Fitting a minibinder to 6-carboxy-5,6,7,8-tetrahydropterin synthase

How does a small protein hold on to a surface with so little grease on it? That was the problem posed by this site on bacterial 6-carboxy-5,6,7,8-tetrahydropterin synthase. Its strands and loops offered histidines, threonines and aspartates, with only the occasional leucine, and polar groups like these give up their water reluctantly.

Here is the target: MIIYQHFTFDAAHFLPHVPEGHKCRNLHGHTYHLTLYITGDVLEQEGWILDFSDLKAIVAPVIGMLDHTLLNNIEGLENPTAELLATWIWKKVKPLLPGLKKIELKETPSSGVIYEGE

And here is the 80-residue starting binder: MSERDRRLLLRAADVAEASGKSAEVVEQLRRGASDPNYRLELEEQPNPHDPDDPDDPIVIIIVFNANGVFVWVARESELQ

Structure prediction before any mutation:
């Protein structure tokens, strides 16, 4: 059984290590779409894996670190590609939600990253 | 600074406060709106990741003050 929750945040970044002349070297922004996939035992009394309200409250501080910011100013996100941002989010969330199985992070409607830990 | 830019900064400060950002962040946005020693740069960009509202651009506010550079990012609709 896997539950999921969608989040959004607005952030700007630039990618300092892409080839010269690449447009991503310039400051630009996205509305990021983040989906967390969580597994666990279905609790006998409640009938859920966890309360979605608790999940949102646990994750909200991590979203708050990213939302409205220049990602490059965040420690560990000096090169904030979608892949490295997904890894950073995993490292912040996994200790708080041990059942975290997968992250999906989208920069555009057609492109994103799936990260399952490792 | 234009009156439009001042309103955007004050609205961004209100959003920052409501979002639980630090008092320092909120103050930088408010002082940027009123202090002539602050310099500002705004960029608006298309927001292709919002298919339900393709006319809601990303607004990047860059505040230059004595201590460095501060950046705020929001959707235009949040700043109205």
């Amino acid at each position: 059984m896997i539950i999921y929750q969608h989040f959004t945040f607005d952030a700007a970044h630039f990618l300092p290590h892409v080839p010269e002349g690449h447009k991503c070297r310039n400051l630009h922004g996205h509305t990021y779409h983040l989906t967390l996939y969580i597994t666990g035992d279905v609790l006998e009394q409640e009938g859920w894996i966890l309360d979605f309200s608790d999940l949102k409250a646990i994750v909200a501080p991590v979203i708050g670190m990213l939302d409205h910011t220049l990602l490059n100013n965040i420690e560990g996100l000096e090169n904030p590609t979608a892949e490295l941002l997904a890894t950073w989010i995993w490292k912040k969330v996994k200790p708080l939600l041990p059942g975290l199985k997968k992250i999906e992070l989208k920069e555009t409607p057609s492109s994103g990253v799936i990260y399952e830990g490792e | 600074m234009s009156e439009r830019d001042r309103r955007l900064l004050l609205r961004a400060a209100d959003v920052a406060e409501a979002s639980g950002k630090s008092a320092e962040v909120v103050e930088q946005l408010r002082r940027g709106a009123s202090d002539p020693n602050y310099r500002l740069e705004l960029e608006e960009q298309p927001n292709p990741h919002d298919p339900d509202d393709p006319d809601d651009p990303i607004v990047i506010i860059i505040v230059f003050n004595a201590n460095g550079v501060f950046v705020w990012v929001a959707r235009e609709s949040e700043l109205q």

All the structures and binding effects that follow came from prediction, and none from laboratory measurement. Each round made one mutation in the running best.

Round one tried E43M, and the predicted result was an improvement in binding. Glu43, on the binder's first strand, had only grazed the target's Leu27. Methionine settled against that leucine, and the binder's Gln45 also drew up against the target's Gly29. A flexible, nonpolar chain presumably made a better neighbour for leucine than a carboxylate did. E43M was carried forward.

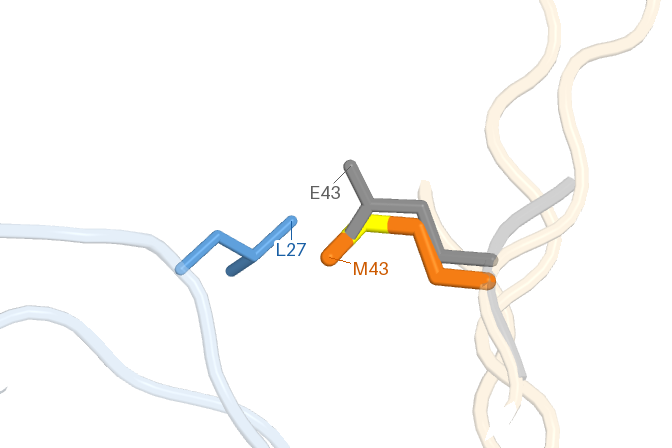
E43M beside the target's Leu27, with the old side chain in gray, the new one in orange and the target in blue. Only one of the repeated predictions is pictured each time, with dashes for its possible hydrogen bonds; the text goes by what most predictions agree on, which may be fewer bonds.

In round two, given K21R, predicted binding dropped. From a binder loop, Lys21 had hydrogen-bonded to the backbone of the target's Gly64 and Asp67 while lying against its His68. Arginine kept only the bond to Asp67. The charge was unchanged, so the fit of lysine's compact tip probably mattered as well. Lysine stayed.

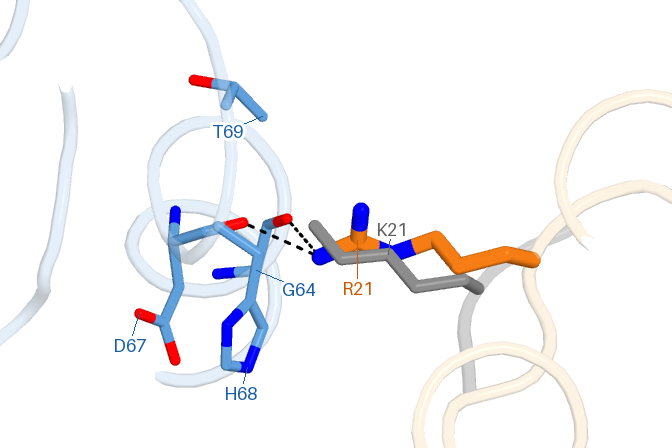
K21R with the target's Gly64, Asp67, His68 and Thr69.

With the running best as the baseline, W72F raised the computed affinity in round three. On the binder's third strand, tryptophan and phenylalanine both rested against the target's His68, but with phenylalanine the binder's Ser19 gained a hydrogen bond to that histidine. Perhaps the smaller ring preserved the aromatic contact while letting its neighbours settle. W72F joined E43M.

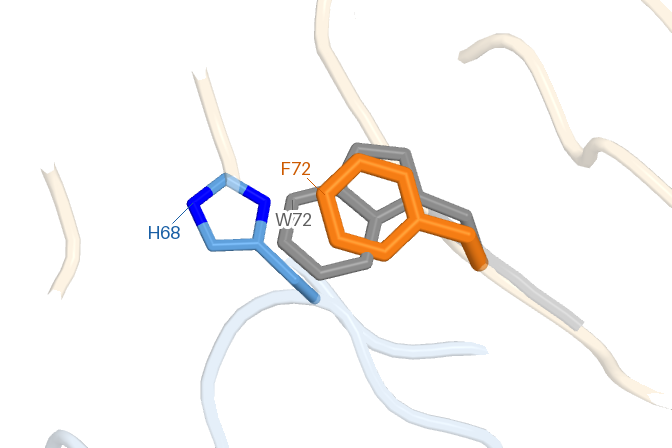
W72F with the target's His68.

In round four, H49F rendered the binder far less potent in the prediction. His49, in a binder loop, had leaned on the target's Thr31 and His33. With phenylalanine, the binder could not be placed reliably, so there were no new contacts to inspect. A ring without nitrogens may have suited those polar neighbours poorly. The mutation was dropped.

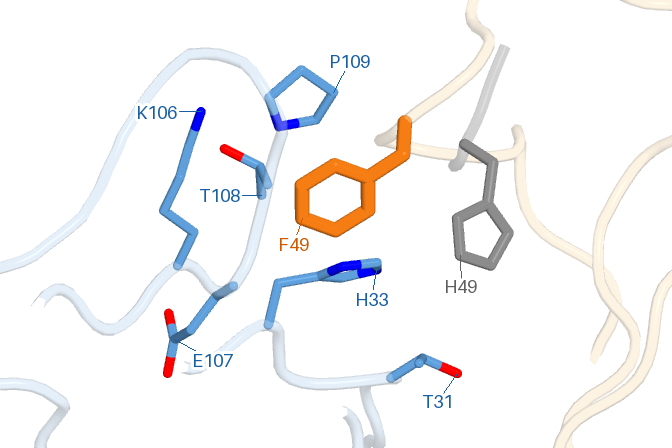
H49F with the target's Thr31, His33, Lys106, Glu107, Thr108 and Pro109.

When the binder took on V73I in round five, the result was a large predicted loss of binding. Val73, on its third strand, had nestled among the target's Asp10, Ala11, Ala12 and His68, with main-chain hydrogen bonds to that histidine. Isoleucine lay against Asp10, Gly29 and His30 instead. The binder shifted, and despite new contacts elsewhere, its Ser19 and Lys21 lost their hydrogen bonds to the target. One extra carbon was apparently too much, and valine remained.

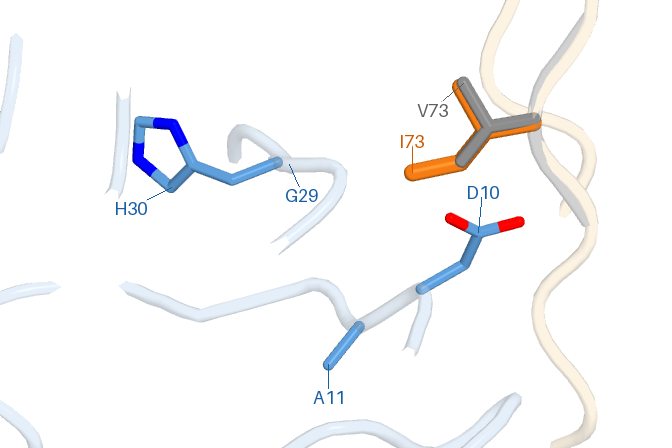
V73I with the target's Asp10, Ala11, Gly29 and His30, the old binder laid onto the new pose.

In round six, given I58V, modelled binding fell sharply. The binder's loop residue Ile58 had by then been resting on the target's His30. Valine found no lasting partner, and the binder adopted a different pose. That lost contact alone did not explain so large an effect. The running best stood.

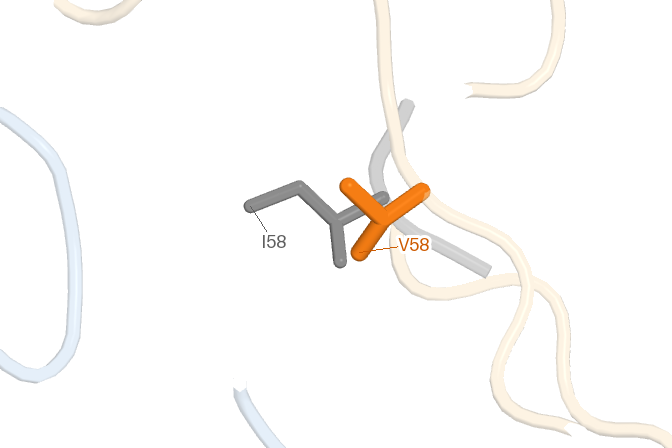
I58V, the old binder laid onto the new pose, with no target residue close enough to draw.

Against the same baseline, Q45V greatly lowered the predicted affinity in round seven. Gln45 had reached from a binder loop to lie against the target's Gly29 and hydrogen-bond to its backbone. Valine hardly reached that glycine. Other contacts formed, but the bond between the backbones of the binder's Val73 and the target's His68 disappeared. Valine seemed to lack both the length and the polar tip needed here, and it was discarded.

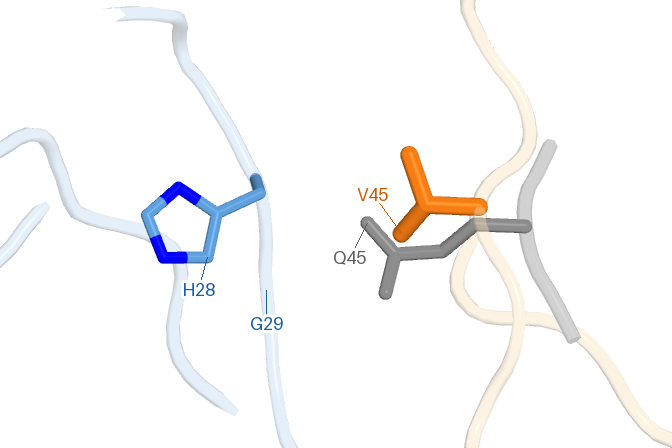
Q45V with the target's His28 and Gly29.

Round eight's V73H rendered the binder much less potent, as modelled. Its valine had fitted beside the target's Ala11, Ala12 and His68, whereas histidine gave no dependable arrangement of the complex. Taken with the isoleucine result, this suggested a space too tight for larger side chains, polar or not. Valine stayed.

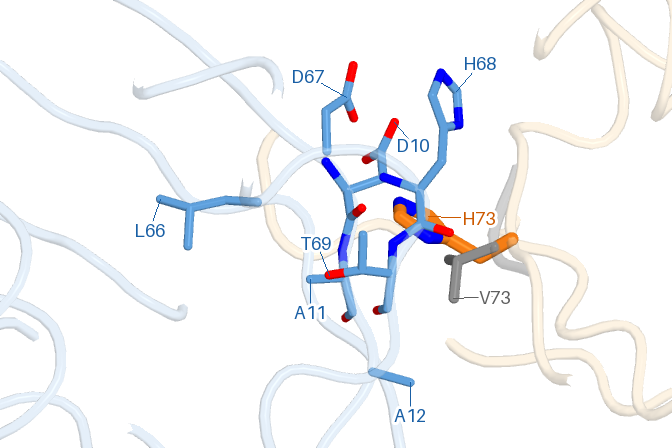
V73H laid onto the earlier pose, with the target's Asp10, Ala11, Ala12, Leu66, Asp67, His68 and Thr69.

Round nine brought K21Q, and the computed result was a large loss of binding. The binder's lysine had bonded to the backbone of the target's Gly64 and Asp67; with glutamine, no convincing pose emerged. Backbone carbonyl oxygens welcome a positively charged donor, which may be why neutral glutamine fared even worse than arginine. Lysine was retained.

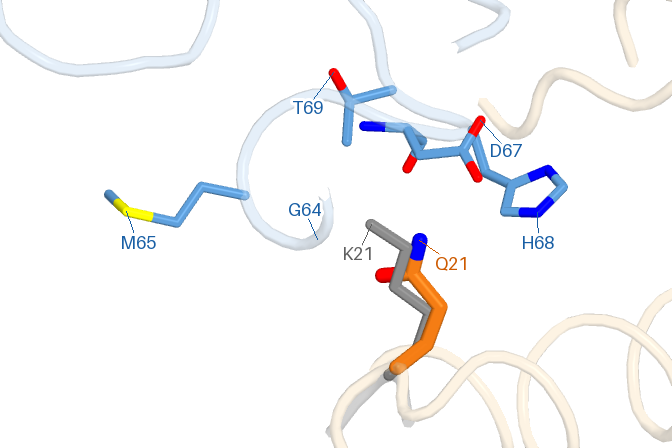
K21Q laid onto the earlier pose, with the target's Gly64, Met65, Asp67, His68 and Thr69.

Given N47Y in round ten, predicted binding dropped steeply. Asn47, in a binder loop, had hydrogen-bonded to the target's Thr31, while tyrosine merely brushed its Thr108. The pose shifted, taking the binder's Ile58 off the target's His30 and breaking the backbone pairing of the binder's Val73 with the target's His68. The ring was probably too bulky for that arrangement, and it was not kept.

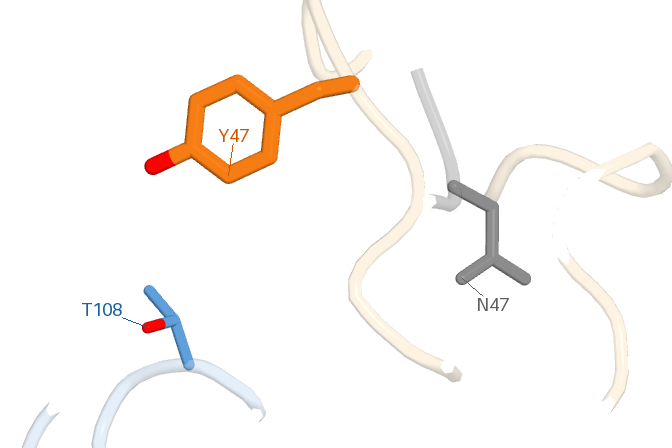
N47Y with the target's Thr108, the old binder laid onto the new pose.

Relative to the running best, F72I lowered the expected affinity in round eleven. The binder's Phe72 had lain against the target's His68, but isoleucine held no consistent contact. The binder moved, picking up some contacts but losing hydrogen bonds from its Ser19, Asn47 and Val73. Since both tryptophan and phenylalanine had engaged the histidine, a flat aromatic face looked important. Phenylalanine remained.

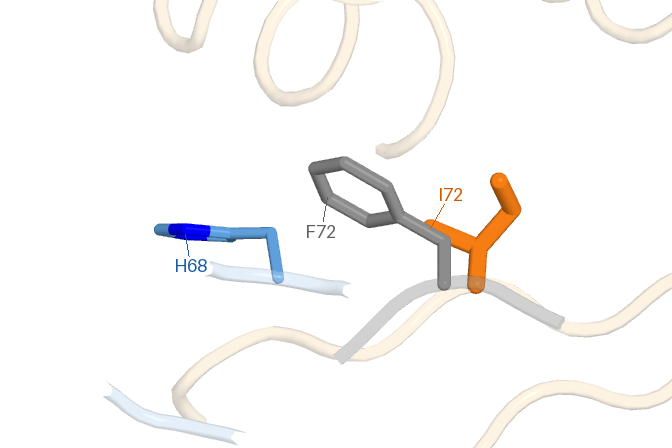
F72I with the target's His68.

In round twelve, N47D left the binder far less potent by prediction. Its asparagine had bonded to the target's Thr31, and with aspartate the binding position became uncertain. The two residues are nearly the same size, so the likely trouble was the new negative charge or the loss of a hydrogen-bond donor. The mutation was set aside.

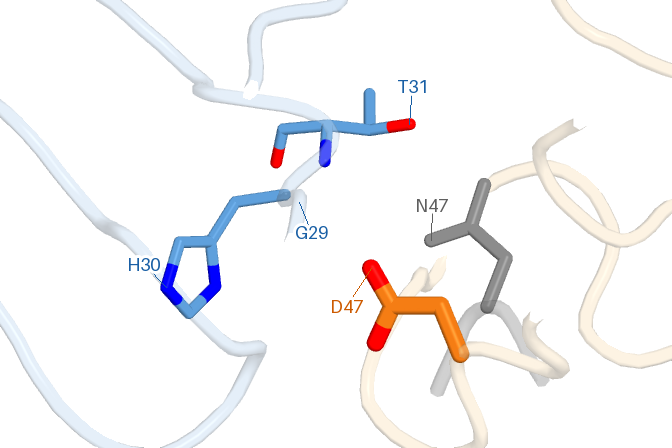
N47D laid onto the earlier pose, with the target's Gly29, His30 and Thr31.

When the binder took on I58R in round thirteen, the result was a predicted improvement in binding. Isoleucine had touched the target's His30, yet arginine had no stable contact of its own. Instead, the pose shifted. The binder's Met43 gained the target's His28, and the binder's Gln45 left the target's Gly29 to bond with both the backbone and side chain of Thr31, which the binder's Asn47 released. The benefit may have come from this rearrangement, though the contacts did not explain why arginine helped where valine had hurt. I58R was carried forward with E43M and W72F.

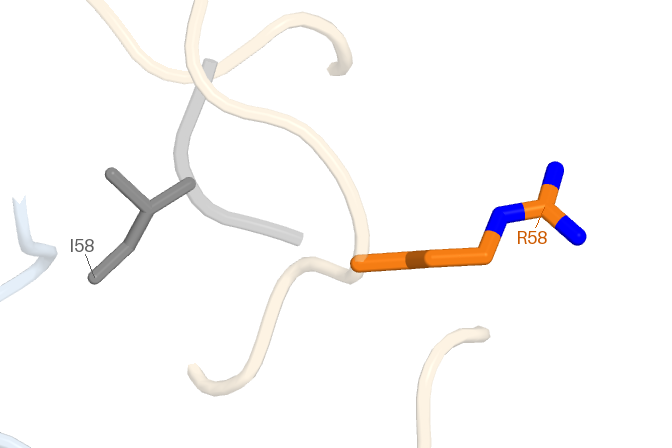
I58R, the old binder laid onto the new pose, with no target residue close enough to draw.

In round fourteen, given N47S, computed binding stayed about level. The binder's Asn47 now only skimmed the target's Pro109 and Ser110, and serine made no lasting contact. Among other adjustments, the binder's Gln45 returned from the target's Thr31 to Gly29. With asparagine's hydrogen bond already gone, a small neutral replacement probably had little to lose. The running best kept asparagine.

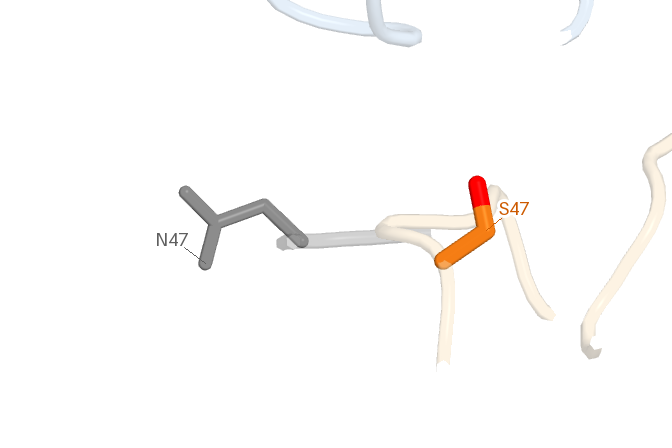
N47S, the old binder laid onto the new pose, with no target residue near enough to show.

Compared with the running best, S19L lowered the modelled affinity in round fifteen. Ser19, on the binder's first helix, was by now scarcely in contact with the target's His68. Leucine pressed against it, and the binder's Glu78 engaged it too. However, the binder's Lys21 and Val73 lost hydrogen bonds to the target's Gly64 and His68, respectively. The added contacts apparently did not repay those losses, so serine stayed.

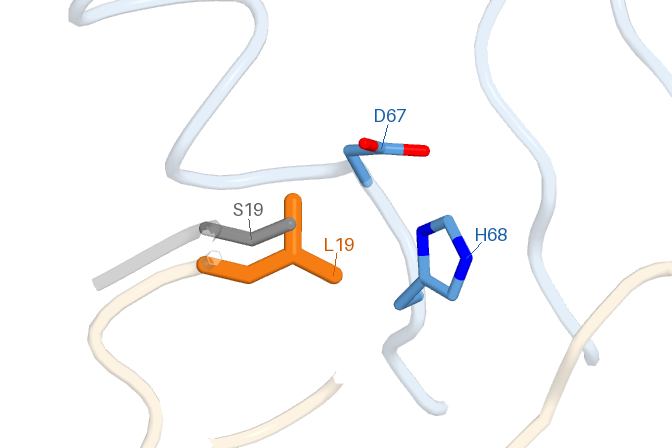
S19L with the target's Asp67 and His68.

In round sixteen, R75M was predicted to render the binder less potent. Arg75, on its third strand, had formed a salt bridge with the target's Asp10 and a hydrogen bond to its Thr8. Methionine kept a main-chain bond to Asp10 and leaned on the target's Thr31, but supplied neither of those side-chain interactions, which likely accounted for the decline. Arginine was retained.

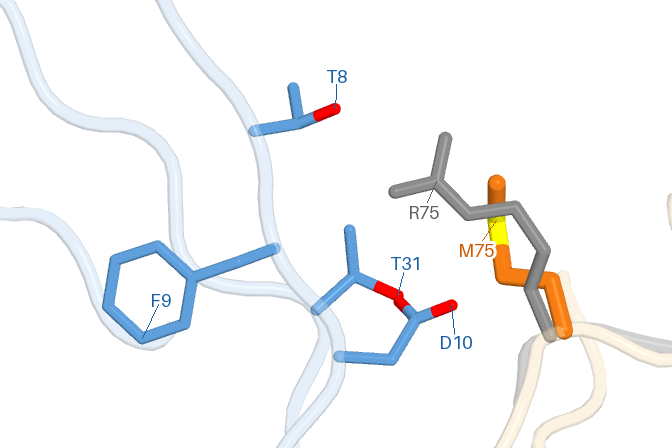
R75M with the target's Thr8, Phe9, Asp10 and Thr31.

The best design overall was therefore E43M+I58R+W72F, with a confidently modelled interface and far better predicted binding than the start.

Here is its sequence: MSERDRRLLLRAADVAEASGKSAEVVEQLRRGASDPNYRLELMEQPNPHDPDDPDDPRVIIIVFNANGVFVFVARESELQ

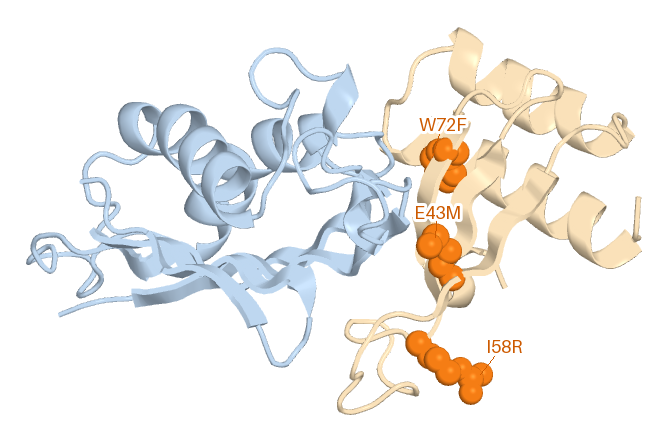
The whole final complex, target in pale blue and binder in pale orange, with the side chains of E43M+I58R+W72F as orange spheres.

So what did this target want from a binder? Around the target's His68, the predictions favored three binder residues: Lys21 to bond with the nearby backbone, Phe72 to offer a modest aromatic ring, and Val73 to fit a tight space while bonding through its main chain. Beside the target's Leu27 and His28, they favored nonpolar methionine at binder position 43. The binder's Ile60, Ile62, Phe64 and Phe70 supplied further packing, though none was varied.

On the polar side, the predictions favored the binder's Gln45 for its long hydrogen-bonding side chain, His49 over a nonpolar ring, and Arg75 opposite the target's Asp10. Arginine was also preferred at binder position 58, seemingly for an indirect reason. The things to avoid in the binder were extra bulk at 73, even close substitutes for lysine at 21, valine at 58, and a large ring or negative charge at 47, at least while that residue bonded to the target. More grease was no general remedy: wherever it displaced hydrogen bonds or a salt bridge across the interface, predicted binding fell.